The target was tRNA 2-thiouridine synthesizing protein C from Desulfarculaceae.

Target sequence: MEGIERVCILVNEPQDSWEGLRSTLGLLVENLWGACFFIDTTIELPAEKSEEEFQENLEMLDDLEGECYTNVKANADRFEFLEYLSLEEMVEKIKTYQIIVPF

Starting antibody Fv, numbered sequentially along each chain: VH: EVQLLQSGAELVRPGALVKLSCKASGFTIIKYRMHWVKQRPEQGLEWFGWILLFLDKDIYDPKFQGKASITADTSSNTAYLQLSSLTSEDTAVYYCAGIRRPRELENYWGQGTSVTVSS VL: DVLMTQTPLSLPVSLGDQASISCRSSQSLVNFNGNNLLEWYLQKPGQSPKLLIYKASNRYSGVPDRFSGSGSGTDFTLKISRVEAEDLGVYYCFQSFDQIQTFGGGTKLEIK

All structures and effects on binding described here were computed, and none has been tested by experiment.

## Mutant 1: VH 52 and 102, VL 32 and 55

The starting Fv, the first working design, received VH Leu52Val, VH Pro102Ala, VL Phe32Tyr and VL Lys55Arg. VH Leu52 had grazed target Val29 and Met60, and VH Pro102 target Asp62 and Asp63. VL Phe32 had packed on target Trp33, while VL Lys55 formed a salt bridge with target Glu65.

The mutant was a poorer predicted binder and was dropped. VL Arg55 kept the bridge, VL Tyr32 moved to target Arg6 and Glu67, and both smaller VH residues lost contact. No single replacement could be blamed.

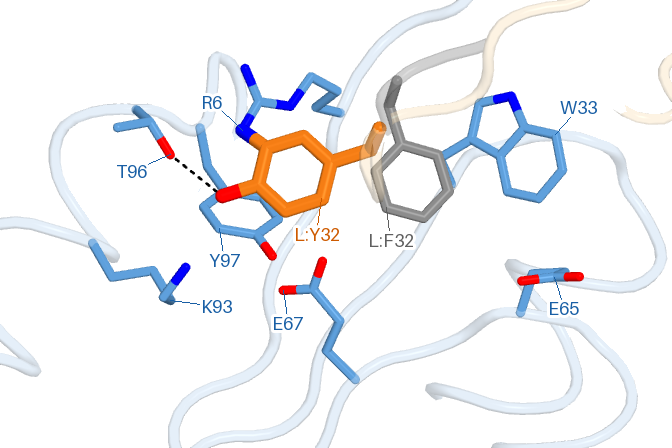
VL Phe32Tyr near target Arg6, Trp33 and Glu67, with the old side chain gray, the new one orange and target residues blue. These views use one predicted model apiece and draw its polar contacts as dashes; a bond that most other predictions lack is treated as absent in the text.

## Mutant 2: VL Gln99Met

VL Gln99, in CDR-L3, lightly touched target Glu30. With methionine there, predicted binding was about unchanged, and glutamine stayed. Met99 packed on Glu30, but VH Trp50 lost its packing on target Val29, perhaps cancelling any gain.

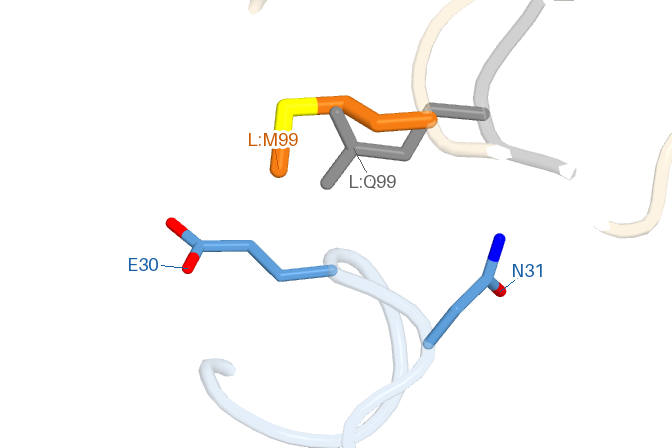
VL Gln99Met beside target Glu30 and Asn31.

## Mutant 3: VL Asn31His

VL Asn31, in CDR-L1, only brushed target Ile4 and Glu65. The histidine mutant was a better predicted binder and became the working design.

The ring packed on target Trp33 and Glu65, and the Fv shifted. VH Arg33 gained a salt bridge and VH Arg101 a packing contact with target Asp63, while contacts with target Val29 and the bridge from VH Lys31 to target Glu59 were lost. The benefit may have come from this repositioning as much as from the ring.

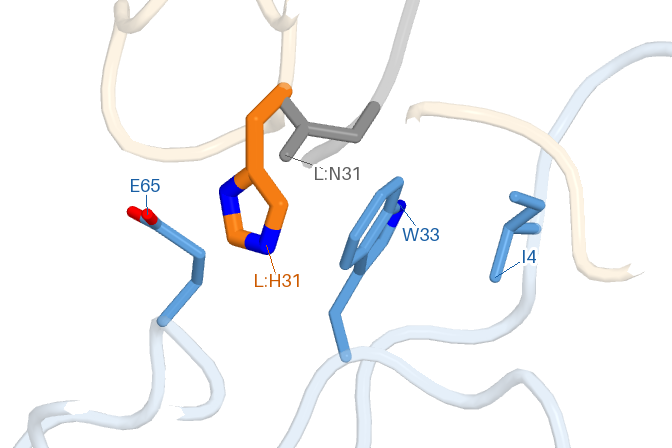
VL Asn31His with target Ile4, Trp33 and Glu65.

## Mutant 4: VH Pro102Val

In CDR-H3, VH Pro102 now lay in marginal contact with target Glu59 and Phe81. Valine gave what was expected to be a stronger binder and was carried forward. It packed on both residues, suggesting that its branched, nonpolar side chain better filled the space between the target's helix and the Phe81 loop.

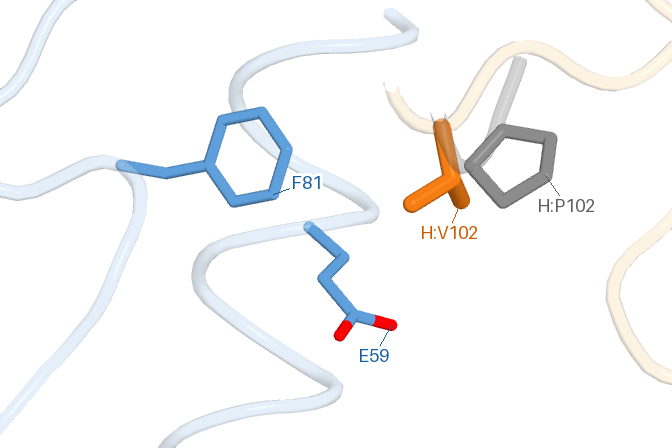
VH Pro102Val with target Glu59 and Phe81.

## Mutant 5: VH Leu52Ile

VH Leu52, in CDR-H2, packed on Met60 of a target helix. Its isomer made a poorer predicted binder, so leucine remained. Ile52 still reached Met60, but VH Arg33 lost contact with target Leu64, and VL Asn33 lost a hydrogen bond to the target Glu65 backbone. Branching nearer the main chain may have disturbed how the Fv sat.

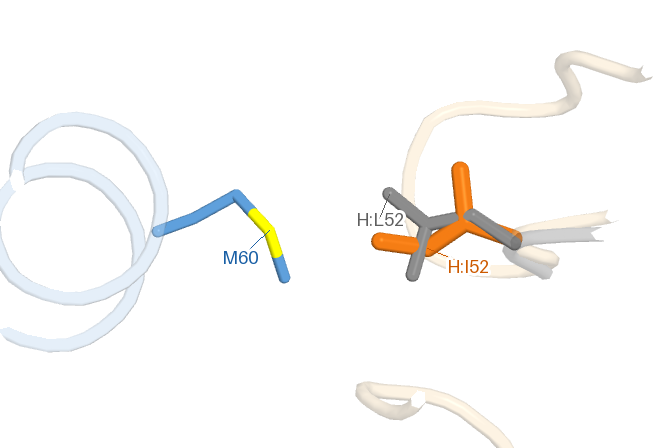
VH Leu52Ile against target Met60.

## Mutant 6: VL Gln99Met revisited

In the current working design, VL Gln99 packed on target Asn31. Methionine again made little difference to predicted binding and was not kept. It contacted both Glu30 and Asn31, but nonpolar contact with this polar target loop apparently offered little.

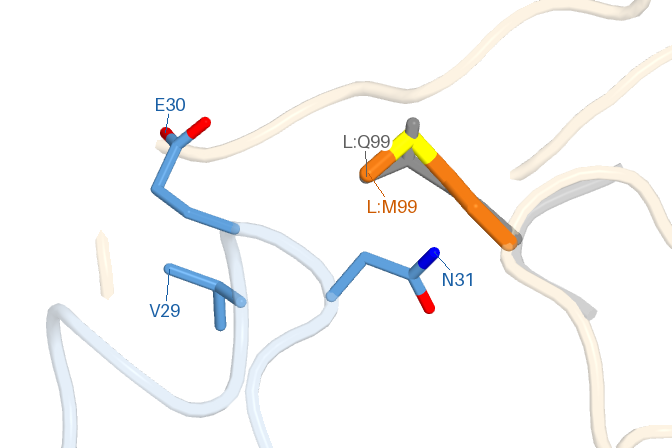
VL Gln99Met near target Val29, Glu30 and Asn31.

## Mutant 7: VL Asn35His

VL Asn35, in CDR-L1, hydrogen-bonded to target Glu65. The histidine mutant was a comparable predicted binder and was set aside. His35 made the same bond, so it seemed to add nothing new.

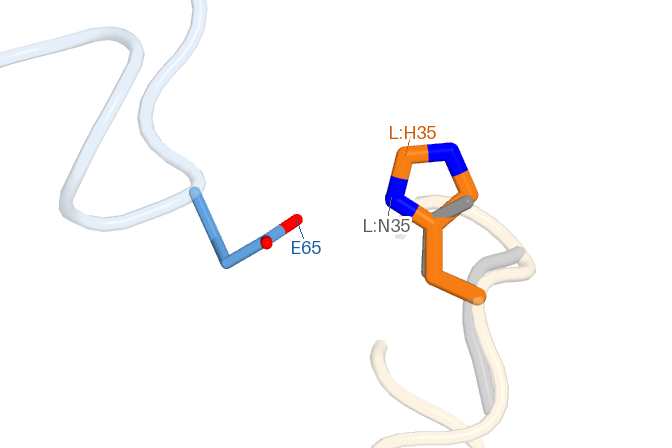
VL Asn35His beside target Glu65.

## Mutant 8: VL Asn33Lys

VL Asn33, also in CDR-L1, hydrogen-bonded to both the side chain and backbone of target Glu65. Lysine was expected to bind about equally well and was not adopted. It formed a salt bridge with Glu65 and packed on target Glu67, but the hydrogen bonds from VL Asn33 and Asn35 disappeared. This looked like an even exchange of polar contacts.

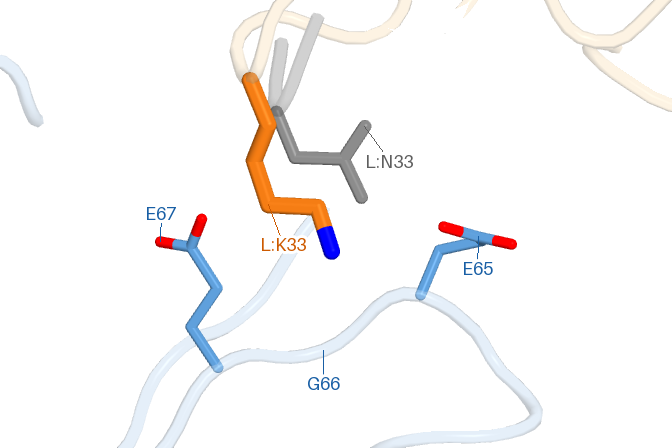
VL Asn33Lys with target Glu65, Gly66 and Glu67.

## Mutant 9: VH 52, VL 32, 37 and 97

This mutant combined VH Leu52Val with VL Phe32Tyr, Leu37Ile and Phe97Glu. VH Leu52 had packed on target Met60, and VL Leu37 on target Glu65. VL Phe32 had contacted target Arg6, Trp33, Thr96 and Tyr97, and VL Phe97 target Ile4 and Trp33.

It was expected to be a much weaker binder and was discarded. VL Tyr32 hydrogen-bonded to target Tyr97 and VL Ile37 kept its contact, but VH Val52 scarcely reached Met60 and VL Glu97 lost Ile4. Weaker hydrophobic packing and added negative charge against an acidic target were plausible causes, though neither was isolated.

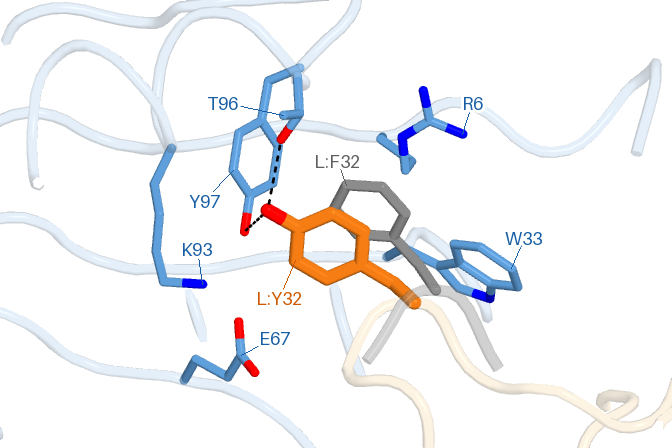
VL Phe32Tyr among target Arg6, Trp33, Glu67 and Tyr97.

## Mutant 10: VL His31Ser

VL His31 packed on target Trp33 and Glu65. Serine left predicted binding essentially level, and histidine was retained. Ser31 still packed on Trp33, though not on Glu65, implying that the ring was dispensable in this pose.

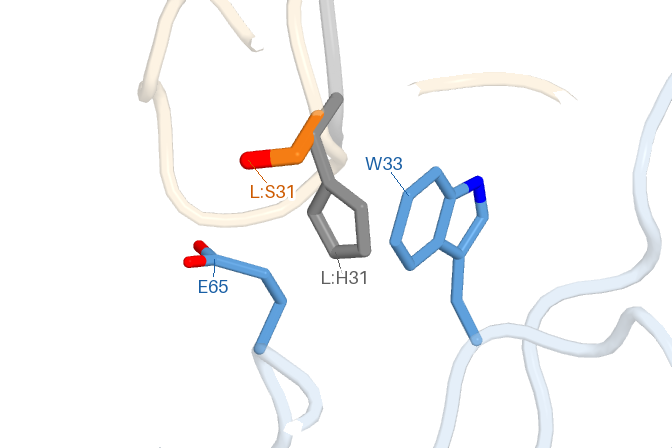
VL His31Ser with target Trp33 and Glu65.

## Mutant 11: VL Asn33His

Histidine next replaced VL Asn33, with its hydrogen bonds to target Glu65. The result was a similar predicted binder, and the working design stood. His33 bonded to target Glu67 instead and packed on target Tyr97, while VL His31 took over the bond to the Glu65 backbone, probably compensating.

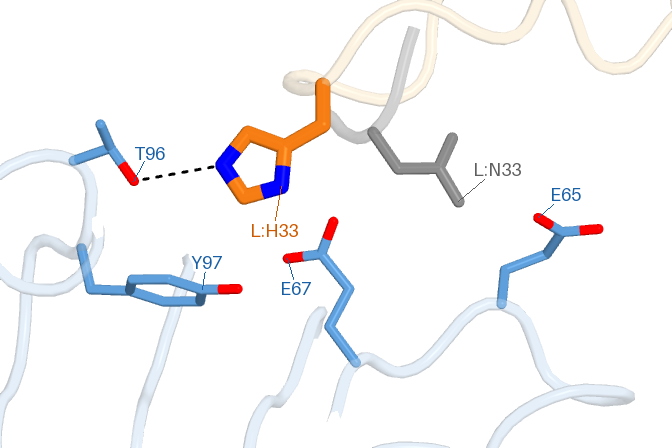
VL Asn33His near target Glu65, Glu67 and Tyr97.

## Mutant 12: VH 31, VL 31 to 33

VH Lys31Pro, in CDR-H1, was combined with VL His31Asn, Phe32Pro and Asn33Lys. VH Lys31 had formed a salt bridge with target Glu56 and packed on target Met60. The three VL residues had covered target Arg6, Trp33, Glu65, Thr96 and Tyr97.

This mutant was a better predicted binder and became the working design. VH Pro31 only skimmed target Met60 and Asp63. In VL, Asn31 packed on target Trp33 and hydrogen-bonded to Glu65, Pro32 kept target Arg6 and Trp33, and Lys33 formed a salt bridge with target Asp62. VL Leu37 also gained Trp33. The prolines may have stiffened their loops, but no replacement could be credited individually; Lys33 alone had been neutral.

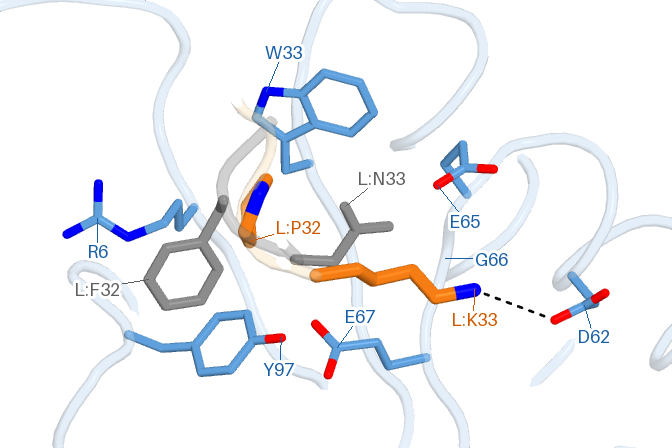
VL Phe32Pro and Asn33Lys near target Arg6, Trp33, Asp62, Glu65 and Glu67.

## Mutant 13: VL Phe97Met

VL Phe97, in CDR-L3, packed on target Ile4 and Trp33. Predicted binding hardly moved with methionine, and phenylalanine stayed. Met97 kept only Trp33, suggesting that the Ile4 contact was expendable, at least with a nonpolar residue here.

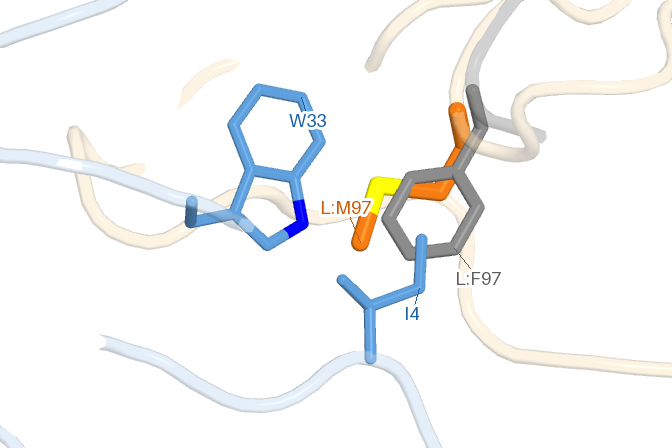
VL Phe97Met with target Ile4 and Trp33.

## Mutant 14: VH Arg100Pro

VH Arg100, in CDR-H3, formed a salt bridge with target Glu59. The proline mutant was expected to be a weaker binder and was rejected. Pro100 merely grazed target Asp63, and neighboring VH Arg101 lost its hydrogen bond to the target Asp62 backbone and its bridge to Glu65. Proline probably both removed a useful charge and distorted the loop.

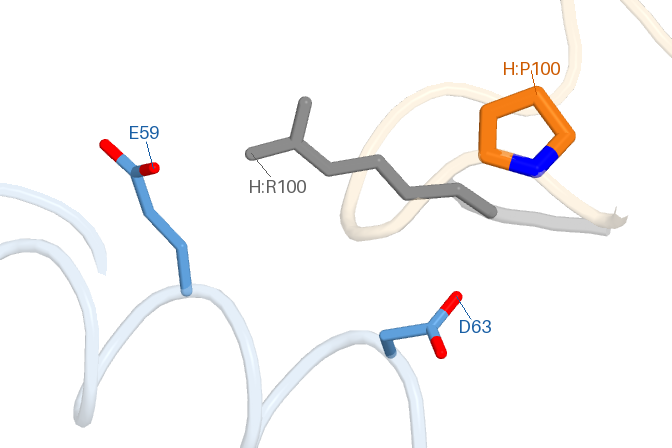
VH Arg100Pro with target Glu59 and Asp63.

## Mutant 15: VL Asn35Phe

VL Asn35 still hydrogen-bonded to target Glu65. Phenylalanine gave neither a better nor a poorer predicted binder and was not kept. Unable to make that bond, it barely met Glu65, but a new salt bridge from VL Lys33 to the same glutamate may have made up the loss.

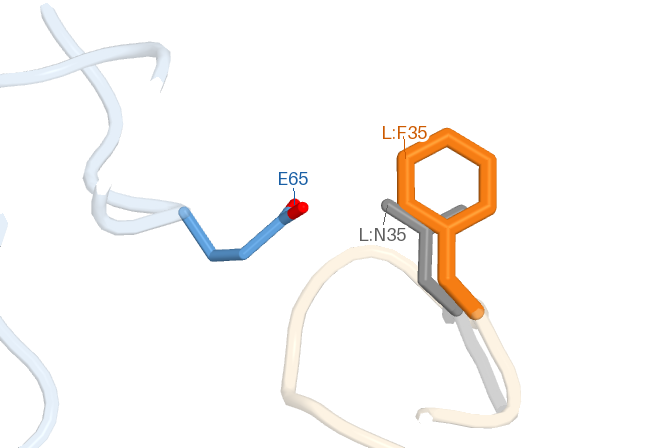
VL Asn35Phe beside target Glu65.

## Mutant 16: VL Asn31Asp

VL Asn31 packed on target Trp33 and hydrogen-bonded to Glu65. The aspartate mutant was expected to bind about as well, and asparagine remained. Asp31 kept Trp33 but brought a like charge close to Glu65. VL Lys33 again bridged to that glutamate, possibly offsetting the repulsion.

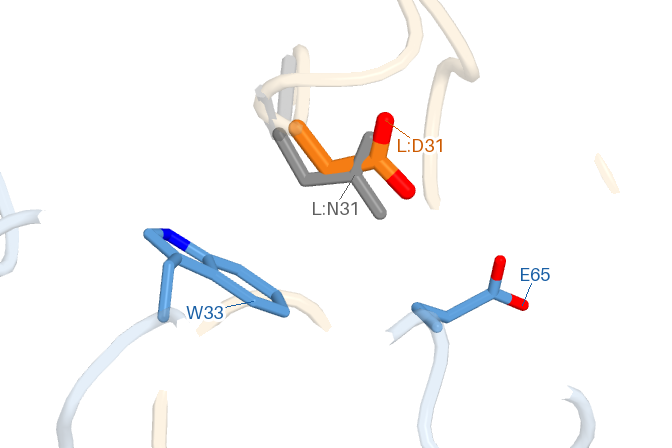
VL Asn31Asp with target Trp33 and Glu65.

## What the predictions favored

Mutant 12 was the best design overall, a far better predicted binder than the starting Fv, with a confidently modeled interface. It carried VH Lys31Pro and Pro102Val and VL Phe32Pro and Asn33Lys, with VL position 31 back at asparagine.

Final sequence: VH: EVQLLQSGAELVRPGALVKLSCKASGFTIIPYRMHWVKQRPEQGLEWFGWILLFLDKDIYDPKFQGKASITADTSSNTAYLQLSSLTSEDTAVYYCAGIRRVRELENYWGQGTSVTVSS VL: DVLMTQTPLSLPVSLGDQASISCRSSQSLVNPKGNNLLEWYLQKPGQSPKLLIYKASNRYSGVPDRFSGSGSGTDFTLKISRVEAEDLGVYYCFQSFDQIQTFGGGTKLEIK

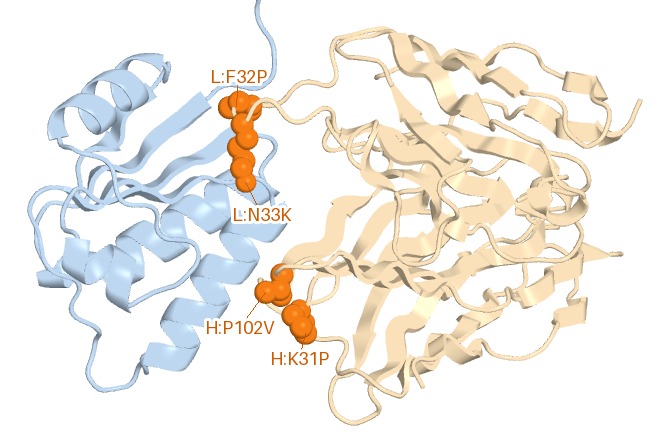
The final complex, with the target pale blue, the Fv pale orange and side chains differing from the start as orange spheres.

The predictions favored positive charge facing the target's acidic helix and nearby loops. VH Arg33 paired with target Asp63, VH Arg100 with Glu59, VH Arg101 with Asp62 and Glu65, VH Arg103 with Glu80, and VH Lys57 with Glu30. VL Lys33 and Lys55 added bridges to target Asp62 and Glu65, respectively. Of these positions, only VH 100 was tested by removing the charge.

They also favored well-fitted nonpolar side chains: valine at VH 102 against target Phe81, and leucine at VH 52, flanked by VH Phe54 and Leu55, against target Met60. VL Asn31, Pro32, Leu37 and Phe97 surrounded target Trp33. Once the pose had shifted, VL 31, 33, 35 and 99 accepted varied side chains, and VL 97 accepted methionine.

The replacements to avoid were proline at VH 100 and isoleucine at VH 52. Valine at VH 52, alanine at VH 102, and Tyr32, Ile37, Arg55 and Glu97 in VL were less certain liabilities, having appeared only in combinations that were poorer predicted binders.